Client: A tyrosine stands out at this site, midway along a target strand that the binder lies against. The target is a tRNA intron endonuclease catalytic domain-containing protein from Candidatus Marsarchaeota.

Target sequence: MSSTLKDFWSIYSIYADLTDQGKKVAYDDELGCILQIKGEKRGYVPLSYDRPLTLKALVEKAKKLEELGWIAVLAIVDEHGTVTYYSVNTRPPSLELLN

Starting minibinder, 78 residues: VSRRRLRATAILEDEDGRVFTREFETDNGELSAPEFLRILDGARRAVIIAPDDGEPLDLYPEDEDGSRPRRFARLRRR

Co-folded model of the target and the binder:
């Protein structure tokens, strides 16, 4: 099967997890993200267990979401379908962590 | 297919607010889910510097089980 099928499995896992949390979300095919459509505007960027994402692509996606007024969130799906979330910032890295 | 092994750095903050670094290697700047989780393990915050252009990526773990982390004495460090 192609990597497109694995994308659907990760997207489905994230969608199900967010829905179980009571969030209202929709997949945006153009952005390739799951968007939270009520409350805080969060865009979830999927990362599946066996499909890598370049750091450049993640930064570019996060910048795009930020431009549109969305909070970028990396949603990482492990091999068991467990989802871990990280909010992502590209503009102001914390000076406390940088030298 | 050509493979470029690149070295990258994550600057991390643990739950106690201590800063540490992890060096890691990536093929063509790619990271998979297990690699991300391994690099970020034990951190409440991380900055990953992309290997090709040094663009930073600032990450904060979020509450995944319907509860927010309640480490209030340390949450507002900035």
């Amino acid at each position: 099967m192609s990597s497109t099928l694995k994308d659907f499995w990760s997207i489905y896992s994230i969608y199900a997890d967010l829905t179980d949390q009571g969030k209202k979300v929709a997949y945006d095919d153009e952005l390739g993200c799951i968007l939270q459509i009520k409350g805080e505007k969060r865009g979830y960027v999927p990362l599946s267990y066996d499909r890598p994402l370049t750091l450049k692509a993640l930064v570019e996606k996060a910048k795009k979401l930020e431009e549109l007024g969305w909070i970028a969130v990396l949603a990482i799906v492990d091999e068991h379908g467990t989802v871990t979330y990280y909010s992502v910032n590209t503009r102001p890295p914390s000076l406390e962590l940088l030298n | 297919v050509s493979r470029r092994r690149l070295r990258a750095t994550a600057i991390l903050e643990d739950e106690d607010g201590r800063v540490f670094t992890r060096e890691f290697e990536t093929d063509n700047g790619e990271l998979s889910a297990p690699e991300f989780l391994r690099i970020l393990d034990g951190a409440r915050r991380a900055v990953i510097i992309a290997p090709d252009d040094g663009e930073p990526l600032d990450l904060y773990p979020e509450d995944e089980d319907g509860s927010r982390p309640r480490r209030f004495a340390r949450l507002r460090r900035r």

Consultant: That is the target's Tyr86. The binder's fourth strand pairs with that strand, while its helix covers the target's Leu47, Leu74 and Ile76. Every structure here is computed, and every verdict on binding is inferred from those structures, never measured.

Client: How would you characterise the impact of R78T on the bound state?

Consultant: It is predicted to be destabilised. Neither arginine nor threonine at the binder's tail touches the target steadily, and the contacts that appear elsewhere don't explain the decline.

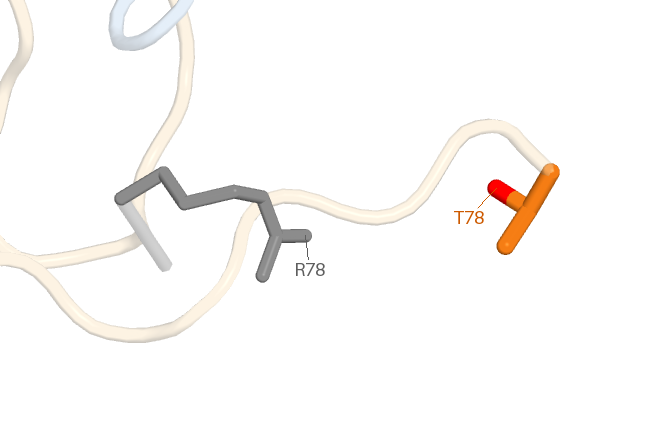
R78T, with the old side chain gray and the new one orange; target residues would be blue, but none is close enough to draw. Dashes in these pictures mark polar contacts in a single prediction; a bond that most other predictions lack is treated as absent in the text.

Client: Choose one label for I11L/E55I: beneficial, detrimental or neutral.

Consultant: Detrimental, as modelled. In the binder's first strand, Ile11 touches the target's Leu97 and Leu98, whereas leucine reaches only Leu98. In its fourth, isoleucine trades Glu55's salt bridge to the target's Lys63 for packing on Val59. Either loss could be responsible.

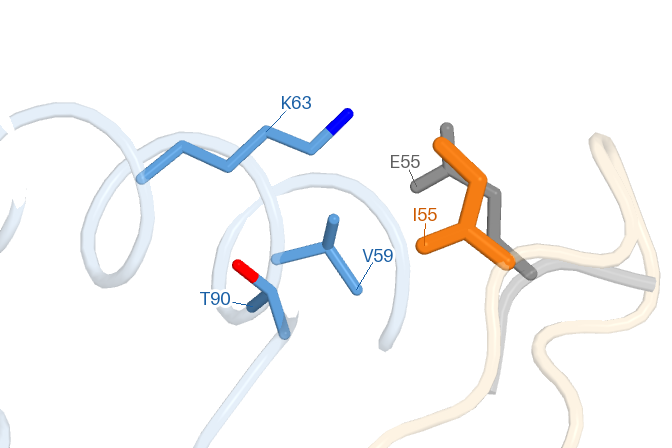
E55I with the target's Val59, Lys63 and Thr90.

Client: How does E30Q stack up against the running best?

Consultant: Roughly level in the predictions. Both side chains rest on the target's Pro52 and Thr54, so this binder loop position appears not to need its charge. The starting design stays.

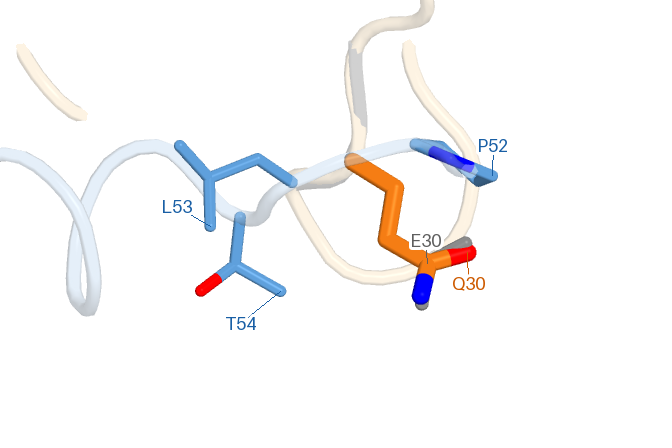
E30Q with the target's Pro52, Leu53 and Thr54.

Client: If I drop D58E from the panel, do I miss a better binder?

Consultant: Yes, it is predicted to bind better, and becomes the running best. This fourth-strand residue keeps its backbone pairing with the target's Asn89 and adds a side-chain hydrogen bond to it, probably thanks to glutamate's longer reach.

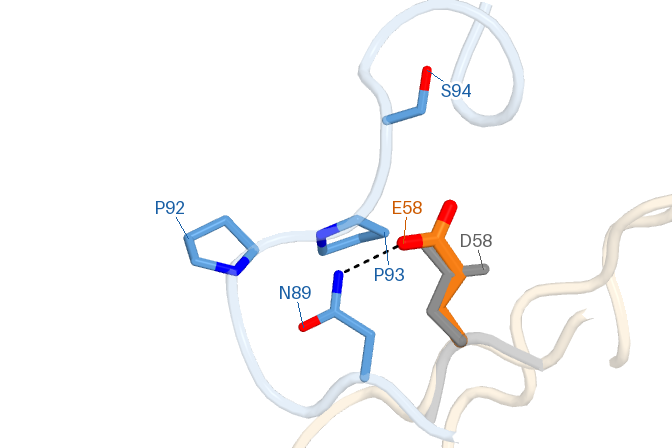
D58E with the target's Asn89, Pro92, Pro93 and Ser94.

Client: Would you expect A33L to loosen the binder's hold?

Consultant: No, the predicted hold is about the same, so alanine stays. In the binder's helix, leucine keeps the target's Tyr49 and exchanges Leu47 for Ile76, while the binder's Phe36 loses Leu47 and Leu58 but gains Leu53. The bulk seems just to redistribute packing.

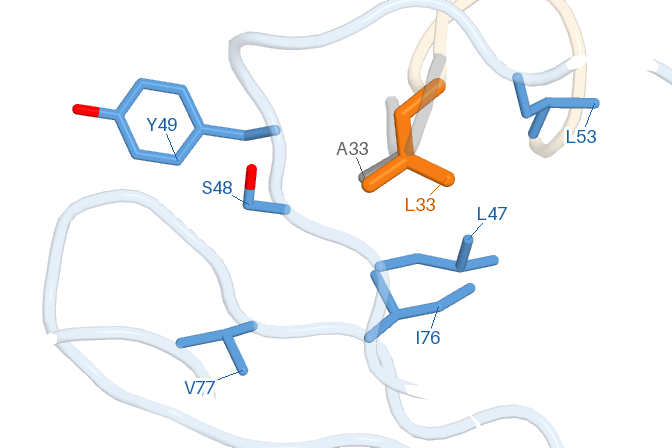
A33L with the target's Leu47, Tyr49 and Ile76.

Client: What does E13L/L40I do to the bound state?

Consultant: It is strongly destabilised in the model. Leucine at first-strand position 13 settles on the target's Leu97, which glutamate only grazed. Isoleucine in the helix still meets Tyr86, but the binder's Leu37 loses the target's Thr84. A beta-branched residue may disturb the helix, though neither edit is isolated.

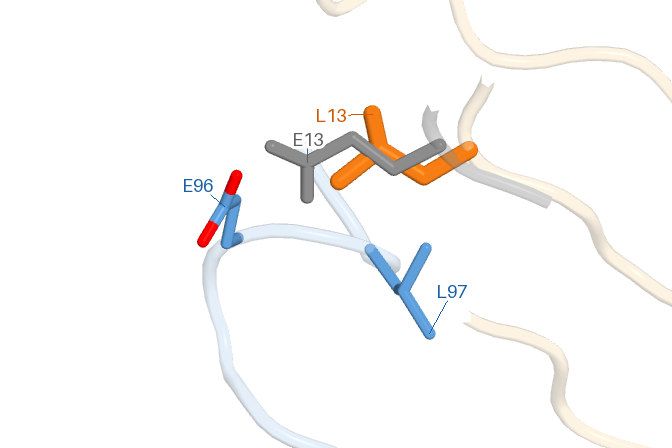
E13L with the target's Glu96 and Leu97.

Client: Which label fits L59V/E64N/G66L?

Consultant: Detrimental, by prediction. Fourth-strand valine keeps the target's Tyr86 and adds Val88. In the following loop, asparagine gives up Glu64's faint contact with the target's Gln21 and Lys23, and leucine loses Gly66's backbone hydrogen bond to Arg42. That loop may need glycine's flexibility, but the blame can't be assigned.

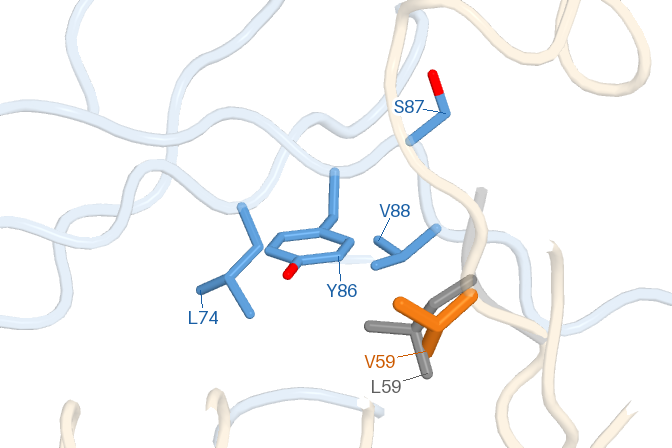
L59V with the target's Leu74, Tyr86 and Val88.

Client: Where does L40F/L57M stand against the running best?

Consultant: Behind it on predicted binding. Phenylalanine in the helix still contacts the target's Tyr86, and methionine in the fourth strand still contacts Leu58, Val59 and Val88. However, the binder's Phe36 loses the target's Leu55 and Leu58, suggesting that the replacements shift neighbouring packing.

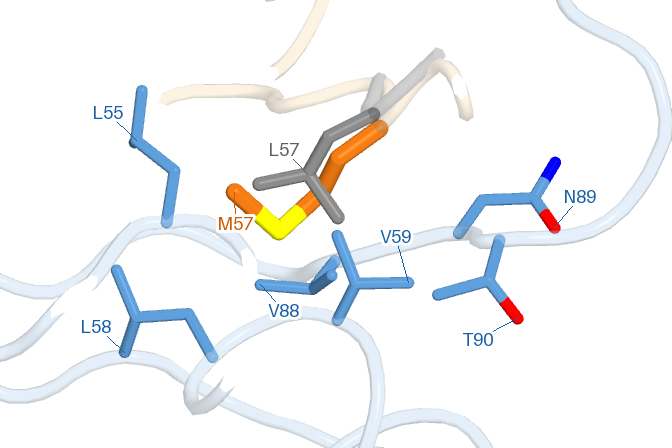
L57M with the target's Leu58, Val59 and Val88.

Client: Would dropping L40E/P56I mean missing a better binder?

Consultant: No, predicted binding falls sharply, and no reliable bound arrangement emerges. Beforehand, the binder's Leu40 lies against the target's Tyr86, and fourth-strand Pro56 skims Thr90. Burying a charge at 40 would plausibly be costly, but there are no trustworthy new contacts to check.

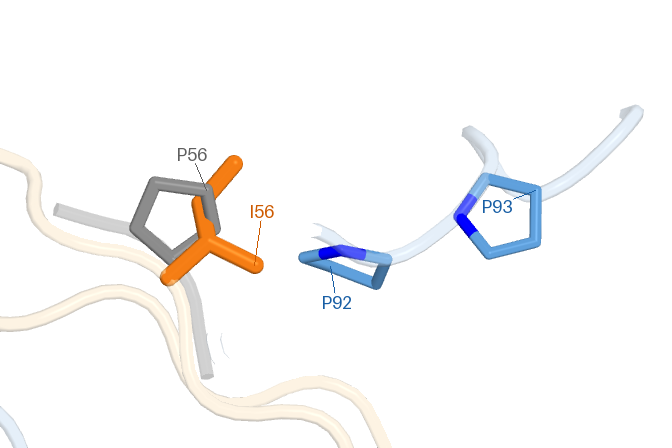
P56I with the target's Pro92 and Pro93.

Client: Should G29M loosen the hold?

Consultant: Yes, greatly, in the prediction. This loop residue keeps its backbone hydrogen bond to the target's Leu55 and now packs against it too. But the binder's Ile48 loses Leu55, its Ala33 loses Leu47 and its Phe36 loses Leu58. Methionine may crowd the interface or strain a turn suited to glycine.

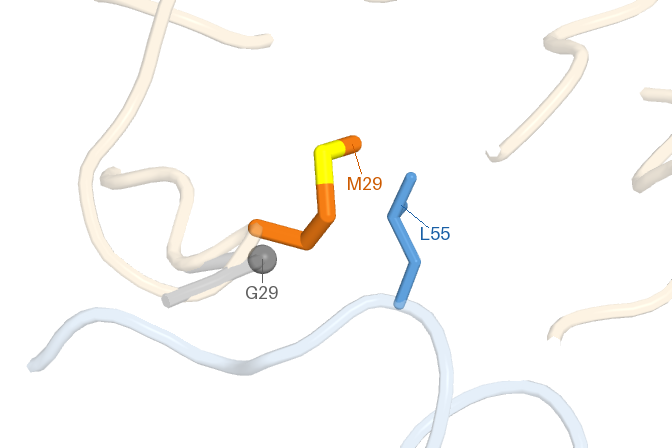
G29M with the target's Leu55.

Client: How would you characterise the bound state with F36M/P56Y?

Consultant: Stabilised, as computed, making this the running best. In the helix, methionine keeps the target's Leu47, Leu74 and Ile76 while releasing Leu55 and Leu58. Tyrosine reaches the target's Pro93 and Leu98, where proline merely brushed Thr90. The binder's Ala33 also gains a backbone hydrogen bond to the target's Ser48. A more pliable helix side chain and a broad ring could both contribute.

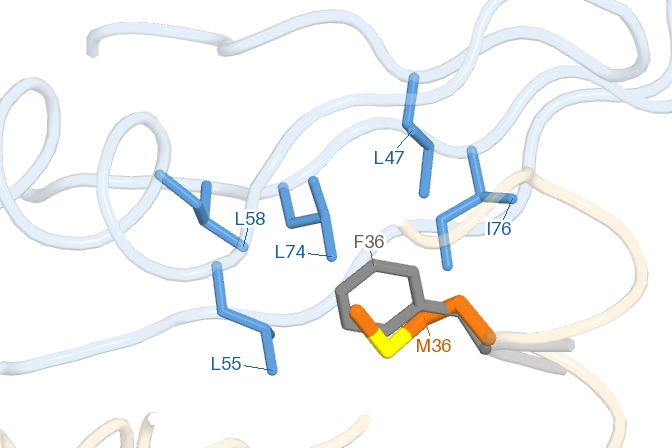
F36M with the target's Leu47, Leu55, Leu58, Leu74 and Ile76.

Client: Beneficial, detrimental or neutral for V19Q/E58L/Y60F?

Consultant: Severely detrimental in the model. Second-strand glutamine abandons Val19's packing on the target's Leu97 and hardly reaches Leu98. Leucine at 58 cannot make the side-chain hydrogen bond to Asn89, while phenylalanine at 60 keeps the strand pairing with Ser87. The binder's Tyr56 also loses the target's Leu98, so poorer cover of those leucines may matter.

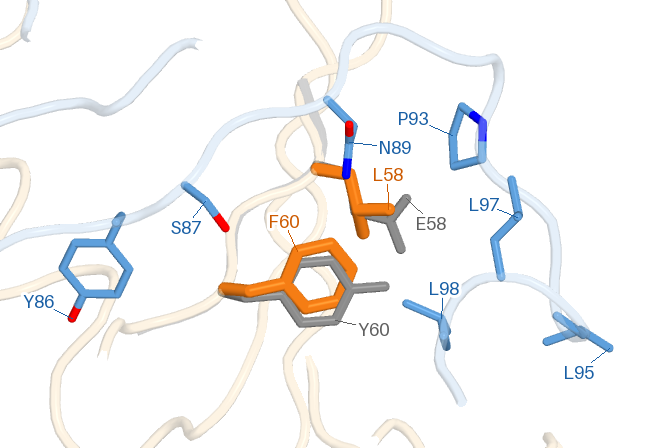
E58L and Y60F with the target's Tyr86, Ser87, Asn89 and Leu98.

Client: How does D53E/Y56F/L57I compare with the running best?

Consultant: It is predicted to trail. Loop position 53 stays marginal, near the target's Lys56. Phenylalanine touches the target's Pro92 instead of Pro93 and Leu98, and isoleucine adds Thr90 to leucine's partners. The binder's Ala33 loses its bond to Ser48. The relocated ring is one possible cause.

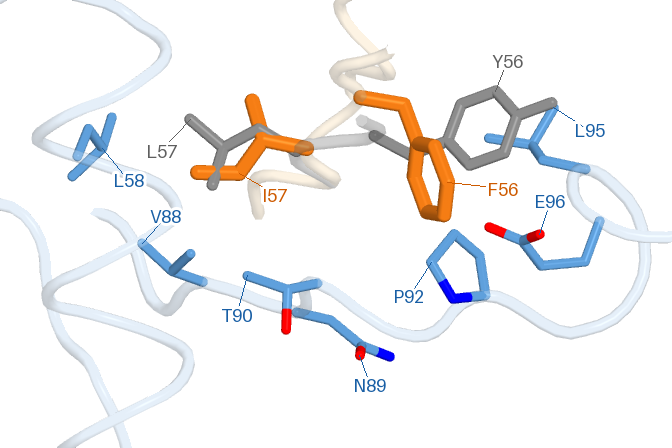
L57I and Y56F with the target's Leu58, Val88, Thr90 and Pro92.

Client: If I drop E62K, do I miss a better binder?

Consultant: No, predicted binding declines. Just past the fourth strand, the binder's Glu62 forms a salt bridge with the target's Arg42 and a backbone hydrogen bond with Tyr85. Lysine loses both and brings positive charge near Lys23 and Arg42, so repulsion is a likely cause.

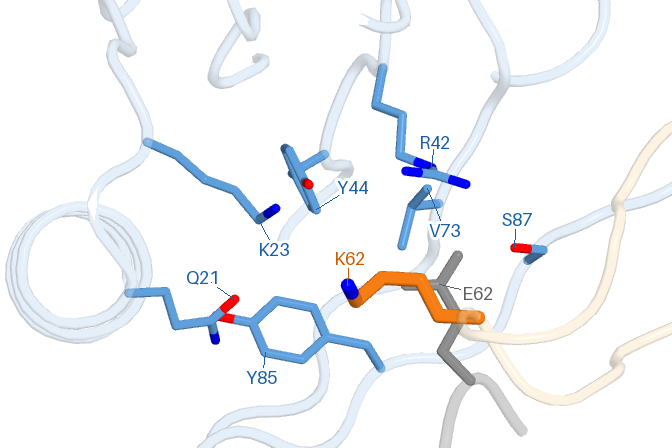
E62K with the target's Lys23, Arg42 and Tyr85.

Client: Would you expect I11V/Y56P/L59V to loosen the hold?

Consultant: Yes, the modelled hold loosens. Valine at 11 keeps the target's Leu97 and proline keeps Pro93, but both lose Leu98. Valine at 59 retains Tyr86 and Val88. The smaller side chains may leave Leu98 too exposed, though no edit is isolated.

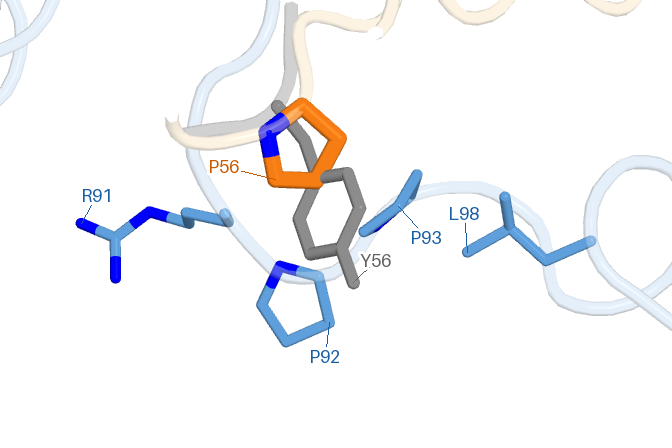
Y56P with the target's Pro92, Pro93 and Leu98.

Client: What is the impact of S32T/D52E/D65N on the bound state?

Consultant: It is predicted to be stabilised, giving a new running best. All three sit in binder loops. Threonine packs on the target's Pro52, which serine only grazed. Glutamate, longer than aspartate, lies along the target's Lys56 and hydrogen-bonds to its backbone. Asparagine comes lightly against Gln21 and Lys23, where aspartate had no steady contact. These gains may together outweigh the loss of the side-chain bond from the binder's Glu58 to Asn89.

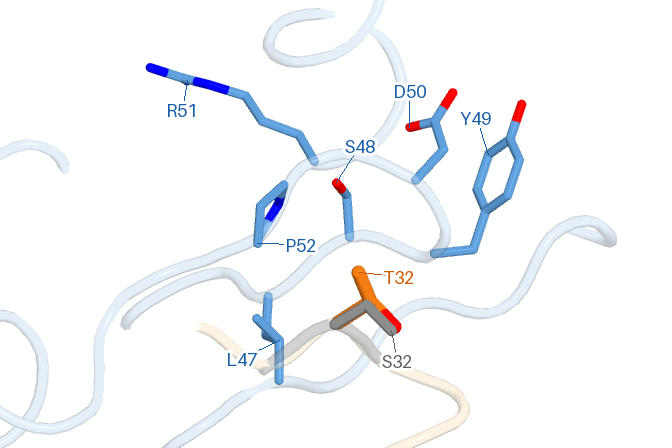
S32T with the target's Ser48, Tyr49 and Pro52.

Client: And your label for Y60F alone?

Consultant: Neutral, as predicted, so tyrosine stays. Either ring leaves the backbone paired with the target's Ser87. The binder's Glu58 regains its bond to Asn89, while its Ala50 loses the target's Leu55. The hydroxyl looks dispensable, which suggests the other edits drove the predicted drop with V19Q/E58L/Y60F.

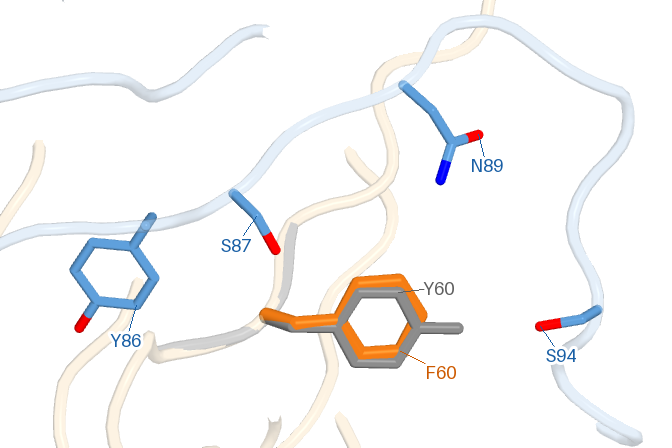
Y60F with the target's Tyr86, Ser87 and Asn89.

Client: Which design comes out best overall?

Consultant: The one carrying S32T/F36M/D52E/P56Y/D58E/D65N. It is predicted to bind far better than the start, with a confidently modelled interface.

Final sequence: VSRRRLRATAILEDEDGRVFTREFETDNGELTAPEMLRILDGARRAVIIAPEDGEYLELYPEDENGSRPRRFARLRRR

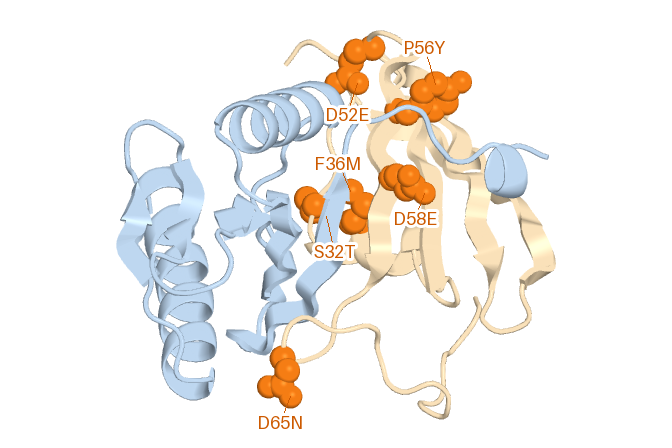
The final complex, with the target pale blue, the binder pale orange and the changed side chains as orange spheres.

Client: So what does this target want from a binder?

Consultant: The predictions favor backbone pairing from binder positions 58, 60 and 62 to the target's Asn89, Ser87 and Tyr85, and from 29, 31 and 33 to its Leu55, Leu53 and Ser48. Hydrophobic side chains fill in between: the binder's Met36 on Leu47, Leu74 and Ile76, its Leu40 and Leu59 on Tyr86, and its Leu57 on Leu58, Val59 and Val88. The binder's Ile11, Val19 and Tyr56 cover the target's stretch from Pro93 to Leu98.

At the rim, they favor binder glutamates at 62, 58, 55 and 52, facing the target's Arg42, Asn89, Lys63 and Lys56, with threonine at 32 against Pro52. Binder positions 30, 33 and 60 tolerate the substitutions tried. The clearest things to avoid at the interface are bulk at Gly29 and positive charge at 62. Replacing Leu40 or uncovering the target's Leu97 and Leu98 also looks unfavorable, though that evidence, like the support for Thr32, Met36, Glu52, Glu55 and Tyr56, comes from combined edits.